The target is a cupin domain-containing protein from Nocardioides, possibly just one domain of it. The binding site runs from its N-terminus, across several strands and loops, to a short helix and a strand near its C-terminus. The binder is an antibody Fv.

Target sequence: MNKHGIELTIYAPANRSATVARVEVQRGHFQEFYNTRSTYLYYVVSGSGTFYVDDQPHPVGPSDLVTVLPGSRVHYFGSMELVLTVAPAFDERDEHHVRFISETESPHH

Starting design: VH: EVQLQQSGPELVKPGASVKISCKASGYVSMIDLMNWMKQSPEKSLEWIGEISLGSGSTTDNQKFKAKATLTVDKSSSTAYMQLKSLTSEDSAVYYCARLSGLYWGQGTSVTVSS VL: DIVLTQSPASLAVSLGQRATISCRASESLLKAKNNLLQWYQQKPGQPPKVLIYAASFLQSGVPARFSGSGSGTDFSLNIHPVEEDDIAMYFCQQGLDSPHTFGGGTKLEIK

A model of the two together, with the target as the first chain:
Amino acid sequence: MNKHGIELTIYAPANRSATVARVEVQRGHFQEFYNTRSTYLYYVVSGSGTFYVDDQPHPVGPSDLVTVLPGSRVHYFGSMELVLTVAPAFDERDEHHVRFISETESPHH
Amino acid sequence: EVQLQQSGPELVKPGASVKISCKASGYVSMIDLMNWMKQSPEKSLEWIGEISLGSGSTTDNQKFKAKATLTVDKSSSTAYMQLKSLTSEDSAVYYCARLSGLYWGQGTSVTVSS
Amino acid sequence: DIVLTQSPASLAVSLGQRATISCRASESLLKAKNNLLQWYQQKPGQPPKVLIYAASFLQSGVPARFSGSGSGTDFSLNIHPVEEDDIAMYFCQQGLDSPHTFGGGTKLEIK
């Protein structure tokens, strides 16, 4: 996972079916990326924000789930705590950078 | 901001070994790959291999497997490439890069002379 | 290994005109909707600078006169209008499979 505006705590389960992370978002994740193999599942624990998946905005709040399929580009803004599940388990060779996002693009302060 | 600082130029004799360092500063991720490239004069870039800054695991270009050894010191966020049994064909500029070529070190010139 | 063939090896273009550089892959670079090809510019004495990821995504700070296109095995870098600052070497690189090979490069000069 990236630290471009977020703080990650990664939990490595003994099996390789998934990777789980706690994500603290202060203002946003200011990097757009995609994964060629794994699905990303973002569960919103608290706070609010907006996810951009293939440029489409998805506003979110507590208990919402955002699913990002392989190949879809994602970035997000907000002040929120997330649980991220990556399935199959995260492999850094599958994640690909697209662009950095300007903080001035954020609707959240 | 991300910076990659490589060690200085090397002028060495055939048969020697060198160890090039690449220190990452600014944003550092333990879930990121450091890549190494060779560029000879008037030649295309060649990918040597990559190393995970977090796990130290490598994927090597088979062409360079006997020539280059990649390592990492996680505590200092420094990647190393050791080149051994140097010949004049190893004279080149060597680069480290991360985030699939978004950030590059300044390059390390290695000159092998008799 | 995936072979990337760039053409031409050298290109001379008048200021204000269009430069087109080709990169052809020995196998498809498409994976999960994305073409894993990037383009670099390299000026003398400098490391390469990435211009484009995923065949067509222009990096921040790169002038809009640069664009990338193509899918599968055939890719192009386009520069229009060409400016004097664009005198450089240009390389493609594939990110699909190890070793992550580069094209042979194209030297762009002003006519």
């Amino acid at each position: 996972m990236n630290k471009h505006g977020i703080e990650l705590t990664i939990y490595a389960p003994a099996n390789r079916s998934a990777t789980v992370a706690r994500v603290e978002v202060q203002r946003g994740h200011f990097q757009e990326f995609y994964n060629t193999r794994s699905t990303y599942l973002y569960y919103v624990v608290s706070g609010s924000g907006t996810f951009y998946v293939d440029d489409q905005p998805h506003p979110v709040g507590p208990s919402d789930l955002v699913t990002v399929l392989p190949g879809s580009r994602v970035h997000y803004f907000g002040s929120m705590e997330l649980v991220l599940t990556v399935a199959p388990a995260f492999d850094e060779r599958d994640e690909h950078h697209v662009r950095f996002i300007s903080e001035t693009e954020s609707p959240h302060h | 901001e991300v910076q990659l600082q490589q060690s200085g130029p090397e002028l060495v004799k055939p048969g020697a070994s060198v160890k090039i360092s690449c220190k990452a500063s600014g944003y550092v991720s333990m879930i990121d790959l450091m890549n190494w490239m060779k560029q000879s004069p008037e030649k295309s870039l060649e990918w040597i291999g990559e190393i995970s800054l977090g796990s130290g695991s490598t994927t090597d270009n088979q062409k360079f497997k006997a020539k280059a050894t990649l390592t990492v010191d996680k505590s200092s966020s420094t990647a190393y490439m050791q080149l051994k049994s140097l010949t004049s064909e190893d004279s080149a500029v060597y680069y480290c890069a991360r985030l699939s070529g978004l950030y590059w070190g300044q390059g390390t010139s290695v000159t092998v002379s008799s | 290994d995936i072979v990337l063939t760039q053409s031409p090896a050298s290109l001379a273009v008048s200021l204000g005109q269009r430069a087109t550089i080709s990169c052809r892959a020995s196998e498809s670079l498409l994976k999960a909707k994305n073409n894993l090809l990037q383009w670099y510019q390299q000026k003398p004495g400098q490391p390469p600078k990435v211009l484009i990821y995923a065949a067509s995504f222009l990096q921040s700070g790169v002038p809009a006169r640069f664009s990338g296109s193509g899918s599968g095995t055939d890719f192009s870098l386009n520069i229009h209008p060409v400016e004097e600052d664009d005198i450089a070497m240009y390389f493609c690189q594939q990110g699909l499979d190890s070793p992550h090979t580069f094209g042979g490069g194209t030297k762009l000069e002003i006519k």

Every structure here is computed, and every binding verdict comes from scoring those modelled interfaces, with nothing measured. Numbering is sequential along each chain rather than following an antibody scheme. Binder residues carry VH or VL, and all others belong to the target.

Is the starting design a worse binder after VH T59Y and VL L36R? Yes, it is predicted to bind far worse. VH Thr59 in CDR-H2 hydrogen-bonds to Arg93, and VL Leu36 in CDR-L1 rests against Thr36 and His96. With the swaps, no reliable bound structure emerges. Both replacements are larger, and one adds a charge, so either could upset the fit.

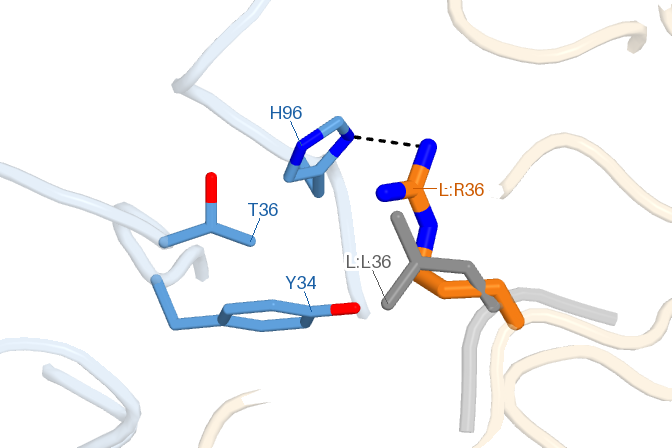
VL L36R with target Tyr34, Thr36 and His96; close-ups show the old side chain in gray, the new in orange and the target in blue. In every panel, a dashed line is a polar contact in that particular model; the text follows the consensus of the predictions, so the two can differ.

Is the binder improved by VH T58Y and VL F57W? It appears not; predicted binding worsens. In CDR-L2, VL Trp57 keeps the phenylalanine's contacts with Arg73 and Val98 and also reaches Tyr34. VH Thr58 only grazed Arg93, and tyrosine there finds no lasting partner. Elsewhere, the salt bridge from VH Glu50 to Arg93 disappears, as does the hydrogen bond from VL Gln59 to the Val98 backbone. Those losses may outweigh the gains.

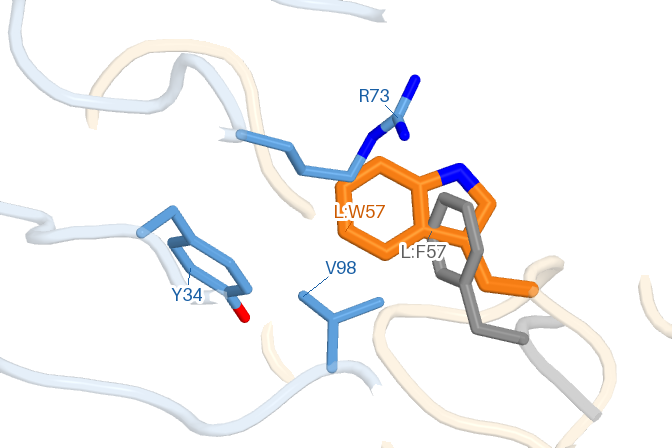
VL F57W with target Tyr34, Arg73 and Val98.

Does pairing VH T59P with VL K31D favour or disfavour binding? It strongly disfavours it in the prediction, leaving the docking uncertain. Proline lacks the hydroxyl that VH Thr59 offers Arg93, and it constrains the backbone. Aspartate shortens VL Lys31, which lies against Thr36, and reverses its charge.

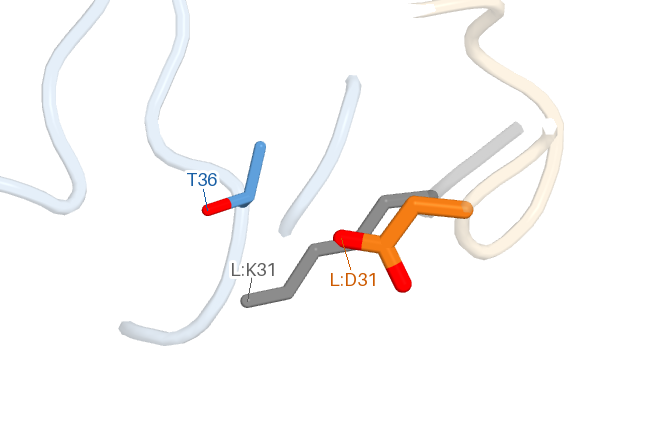
VL K31D with target Thr36, overlaid on the earlier design's pose.

Would the binder hold on more firmly with VH D32N and VL F57I? No, it is expected to hold about as firmly as before. VH residue 32 hydrogen-bonds to Glu92 through backbone, an interaction that survives the new side chain. VL Ile57 still touches Val98 but gives up Arg73. This suggests that neither the acid nor the aromatic ring is essential, although the two effects could cancel. The starting design stays.

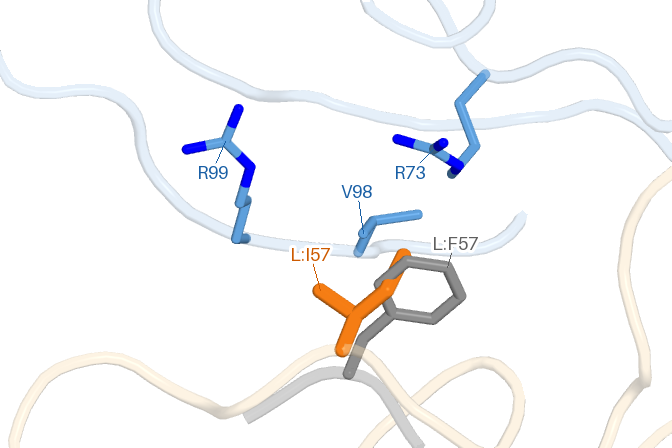
VL F57I with target Arg73, Val98 and Arg99.

Does VL K31L/N34L make a worse binder? Yes, a far worse one by prediction. The original residues meet Thr36, Tyr34 and Gly71, while the variant has no dependable placement. Two leucines strip polar groups from CDR-L1, which may need them to keep its shape or suit this partly polar surface.

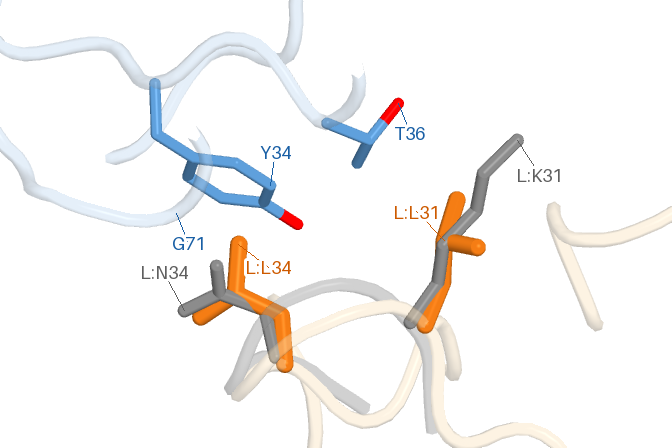
VL K31L/N34L with target Tyr34, Thr36 and Gly71, overlaid on the earlier design's pose.

Do VH E50I and VL K33R improve things? It appears not; computed binding falls sharply and no convincing complex forms. Isoleucine cannot replace the salt bridge from VH Glu50 to Arg93. VL Lys33 pairs with Asp54, touches Gly71 and hydrogen-bonds to Ser72, and arginine keeps its charge but changes its shape. Losing the acid seems the likelier culprit, though this step cannot separate the two.

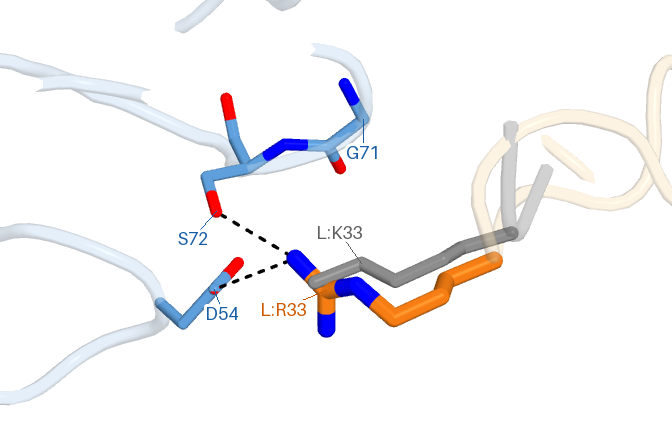
VL K33R with target Asp54, Gly71 and Ser72.

What does VL N34V/L36I do for binding? It heavily disfavours it in the model, which cannot place the binder with confidence. VL Asn34 normally meets Tyr34 and Gly71, and VL Leu36 meets Thr36 and His96. Both replacements branch right next to the backbone, which could distort the loop despite their modest size.

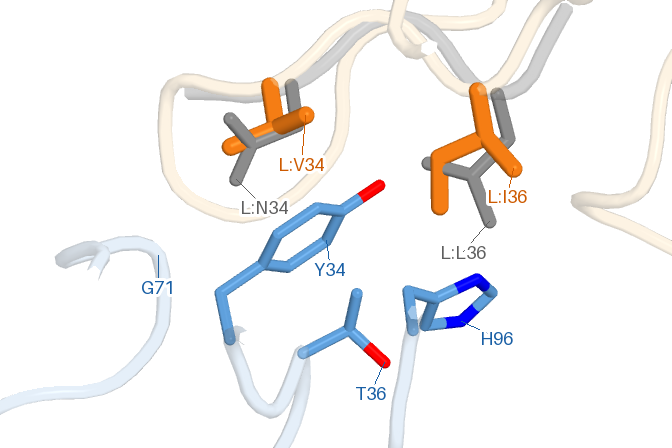
VL N34V/L36I with target Tyr34, Thr36, Gly71 and His96.

Would VH Y27S/S29T give a firmer grip? No, the predicted grip is much weaker, with no settled binding position. In CDR-H1, VH Tyr27 lies against His4, while VH Ser29 just brushes Met1. Removing the ring is the larger change, and may cost both that contact and support for the loop.

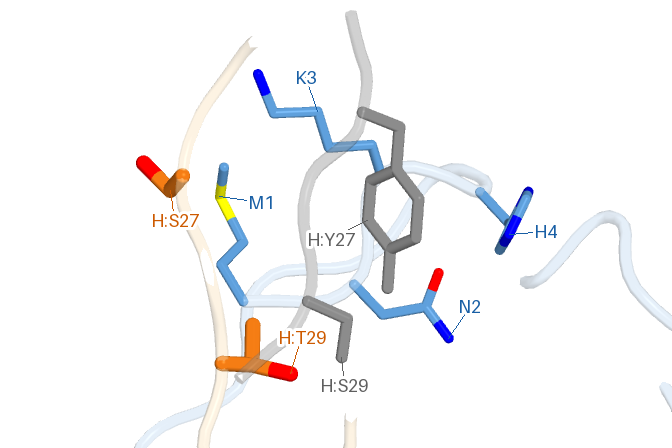
VH Y27S/S29T with target Met1, Asn2, Lys3 and His4.

Is binding worse after VH I31F/D32S? Yes, it is predicted to be worse. VH Ile31 makes only glancing contact with Met1 and Glu92, whereas phenylalanine presses against Ile10, Phe90 and Glu92. VH Ser32 retains the backbone hydrogen bond to Glu92. VH Tyr103 loses Phe100, but that also happened in the neutral VH D32N and VL F57I step, so the contacts do not readily explain the decline.

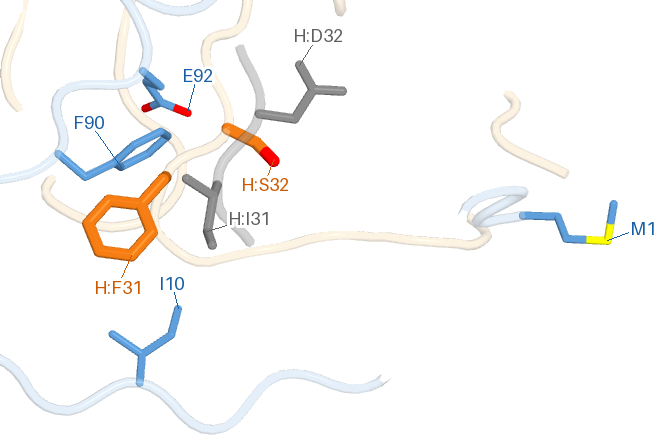
VH I31F/D32S with target Met1, Ile10, Phe90 and Glu92.

Is the binder improved by VH L102V and VL Q59E? It appears so; predicted binding strengthens. In CDR-H3, the smaller VH Val102 still covers His97 and Phe100. VL Glu59 keeps the hydrogen bond to His97, while its backbone partner shifts from Val98 to Phe100. A negative charge may suit the neighbouring Arg99, and VL Tyr53 gains contact with Val98. Neither swap can claim the credit alone, and both carry forward as the best design so far.

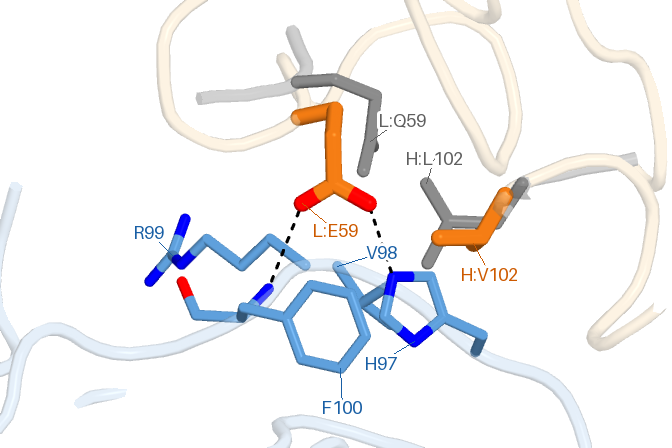
VH L102V and VL Q59E with target His97, Val98, Arg99 and Phe100.

Does adding VH S57R and VL L58F help or hinder? It greatly hinders predicted binding. VH Ser57 had no consistent contact, and arginine forms salt bridges with Asp91 and Glu92. However, it also brings a positive charge close to Arg93, and that repulsion may outweigh the new pairs. VL residue 58 only skims the target as either leucine or phenylalanine.

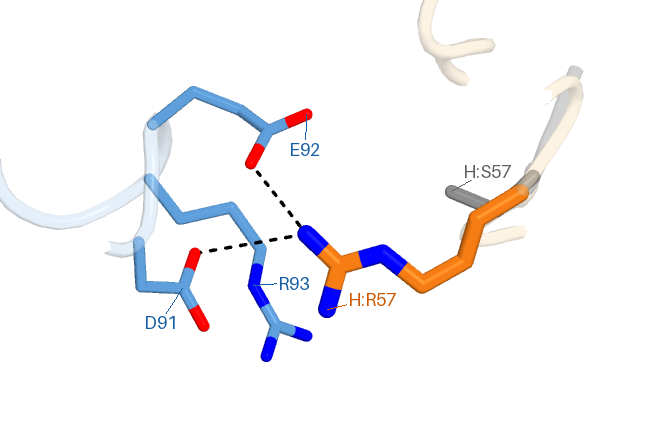
VH S57R with target Asp91, Glu92 and Arg93.

Would the binder hold more firmly with VL N34K/F57L? No, far less firmly according to the model, which finds no trustworthy arrangement. In the best design so far, VL Asn34 hydrogen-bonds to the Gly71 backbone as well as touching Tyr34, and VL Phe57 meets Arg73 and Val98. Isoleucine was tolerated in place of that ring, so suspicion leans toward the lysine, which is long and positively charged near Arg73.

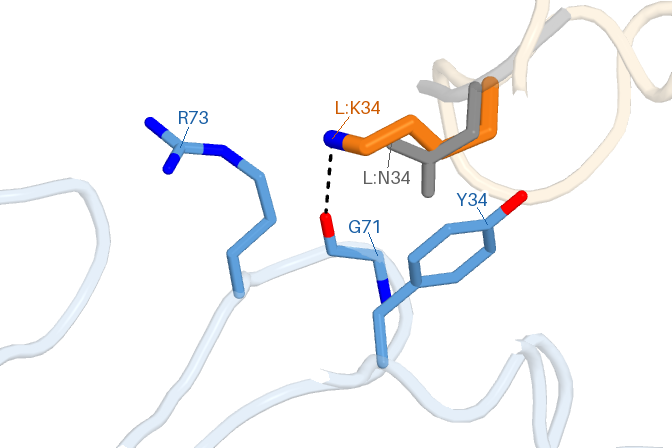
VL N34K with target Tyr34, Gly71 and Arg73.

Is it a worse binder after VL L36G/E59Y? Yes, it is predicted to be much worse, and its position becomes unclear. Glycine removes the side chain that meets Thr36 and His96. Tyrosine puts a bulky neutral ring where VL Glu59 hydrogen-bonds to His97 and the Phe100 backbone. Either loss could matter.

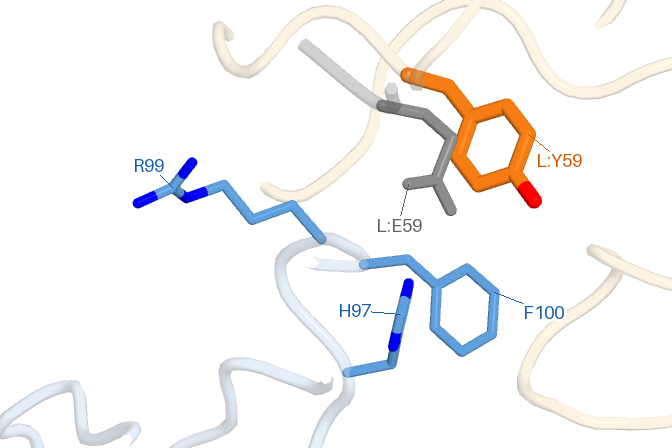
VL E59Y with target His97, Arg99 and Phe100.

Does VH I31V/S100D improve the binder? It appears so; modelled binding is stronger. VH Ile31 touches Phe90 in the best design so far, and valine instead settles against Glu92 and Glu95. VH Ser100 had no regular partner, but aspartate hydrogen-bonds to the His97 backbone, probably by accepting from its amide. VH Ser57 also gains a hydrogen bond to Arg93. These additions plausibly explain the gain, and both swaps join the best design so far.

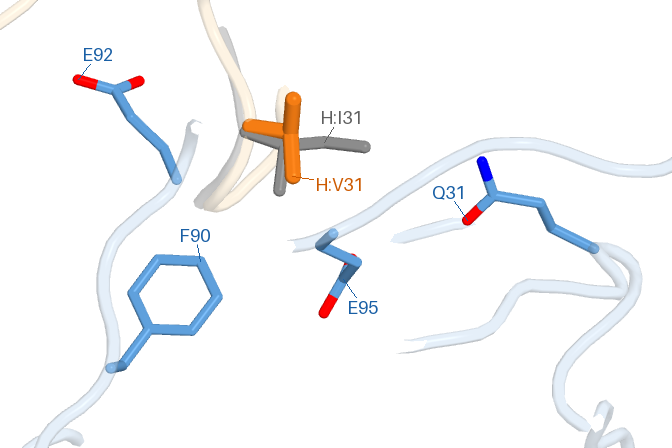
VH I31V with target Gln31, Phe90, Glu92 and Glu95.

Do VH E50Y and VL K31N favour or disfavour binding? They strongly disfavour it in the prediction. VH Tyr50 lies against Arg93 but cannot form a salt bridge, and the hydrogen bond from VH Ser57 to Arg93 goes too. VL Asn31 still touches Thr36, although VL Ala32 loses Pro70. As with isoleucine earlier, the result suggests that Arg93 needs an acidic partner.

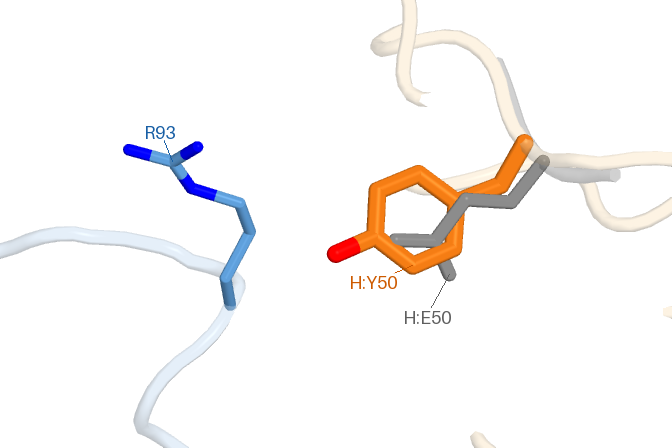
VH E50Y with target Arg93.

Would VH M30K/L99E tighten the hold? No, the expected hold is far weaker, and no credible docking remains. VH Met30 sits against Leu8, Ile10 and Phe90, and VH Leu99 against His97 and Phe100. Both swaps put charges on largely nonpolar surfaces, where shedding water is likely to be costly.

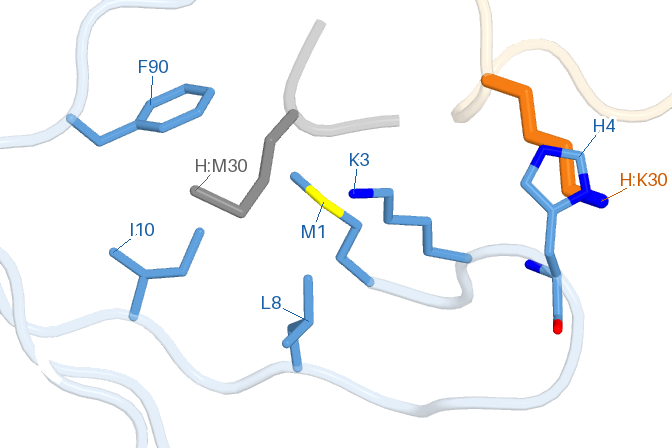
VH M30K with target Met1, Lys3, His4, Leu8, Ile10 and Phe90, overlaid on the earlier design's pose.

The overall best design carries VH I31V/S100D/L102V and VL Q59E. It is predicted to bind far better than the start, with a confidently modelled interface.

Final design: VH: EVQLQQSGPELVKPGASVKISCKASGYVSMVDLMNWMKQSPEKSLEWIGEISLGSGSTTDNQKFKAKATLTVDKSSSTAYMQLKSLTSEDSAVYYCARLDGVYWGQGTSVTVSS VL: DIVLTQSPASLAVSLGQRATISCRASESLLKAKNNLLQWYQQKPGQPPKVLIYAASFLESGVPARFSGSGSGTDFSLNIHPVEEDDIAMYFCQQGLDSPHTFGGGTKLEIK

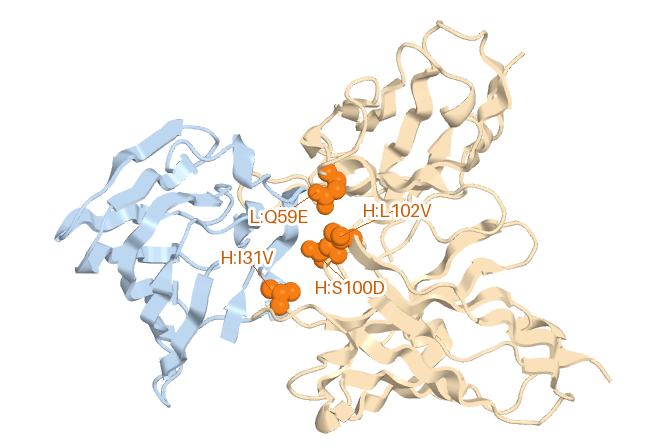
The final complex, with the target in pale blue, the binder in pale orange and side chains that differ from the start as orange spheres.

Because the swaps came in pairs, what this target wants at each position remains an inference. Around Arg93, the predictions favor an acid at VH Glu50, supported by small hydroxyl residues at VH Ser57 and VH Thr59, with VH Ser52 bonding to Glu92. Along His97 to Phe100, they favor hydrogen-bonding acids at VH Asp100 and VL Glu59, alongside nonpolar VH Leu99 and VH Val102. In CDR-H1, they favor an aromatic VH Tyr27 against His4, a hydrophobic VH Met30 on the Leu8, Ile10 and Phe90 patch, and a compact VH Val31.

The predictions also favor leaving CDR-L1 intact, since every variant that changes VL Lys31, VL Lys33, VL Asn34 or VL Leu36 fares far worse. They argue against positive charge beside Arg93, charges on the nonpolar patches, and larger side chains added simply to make more contacts.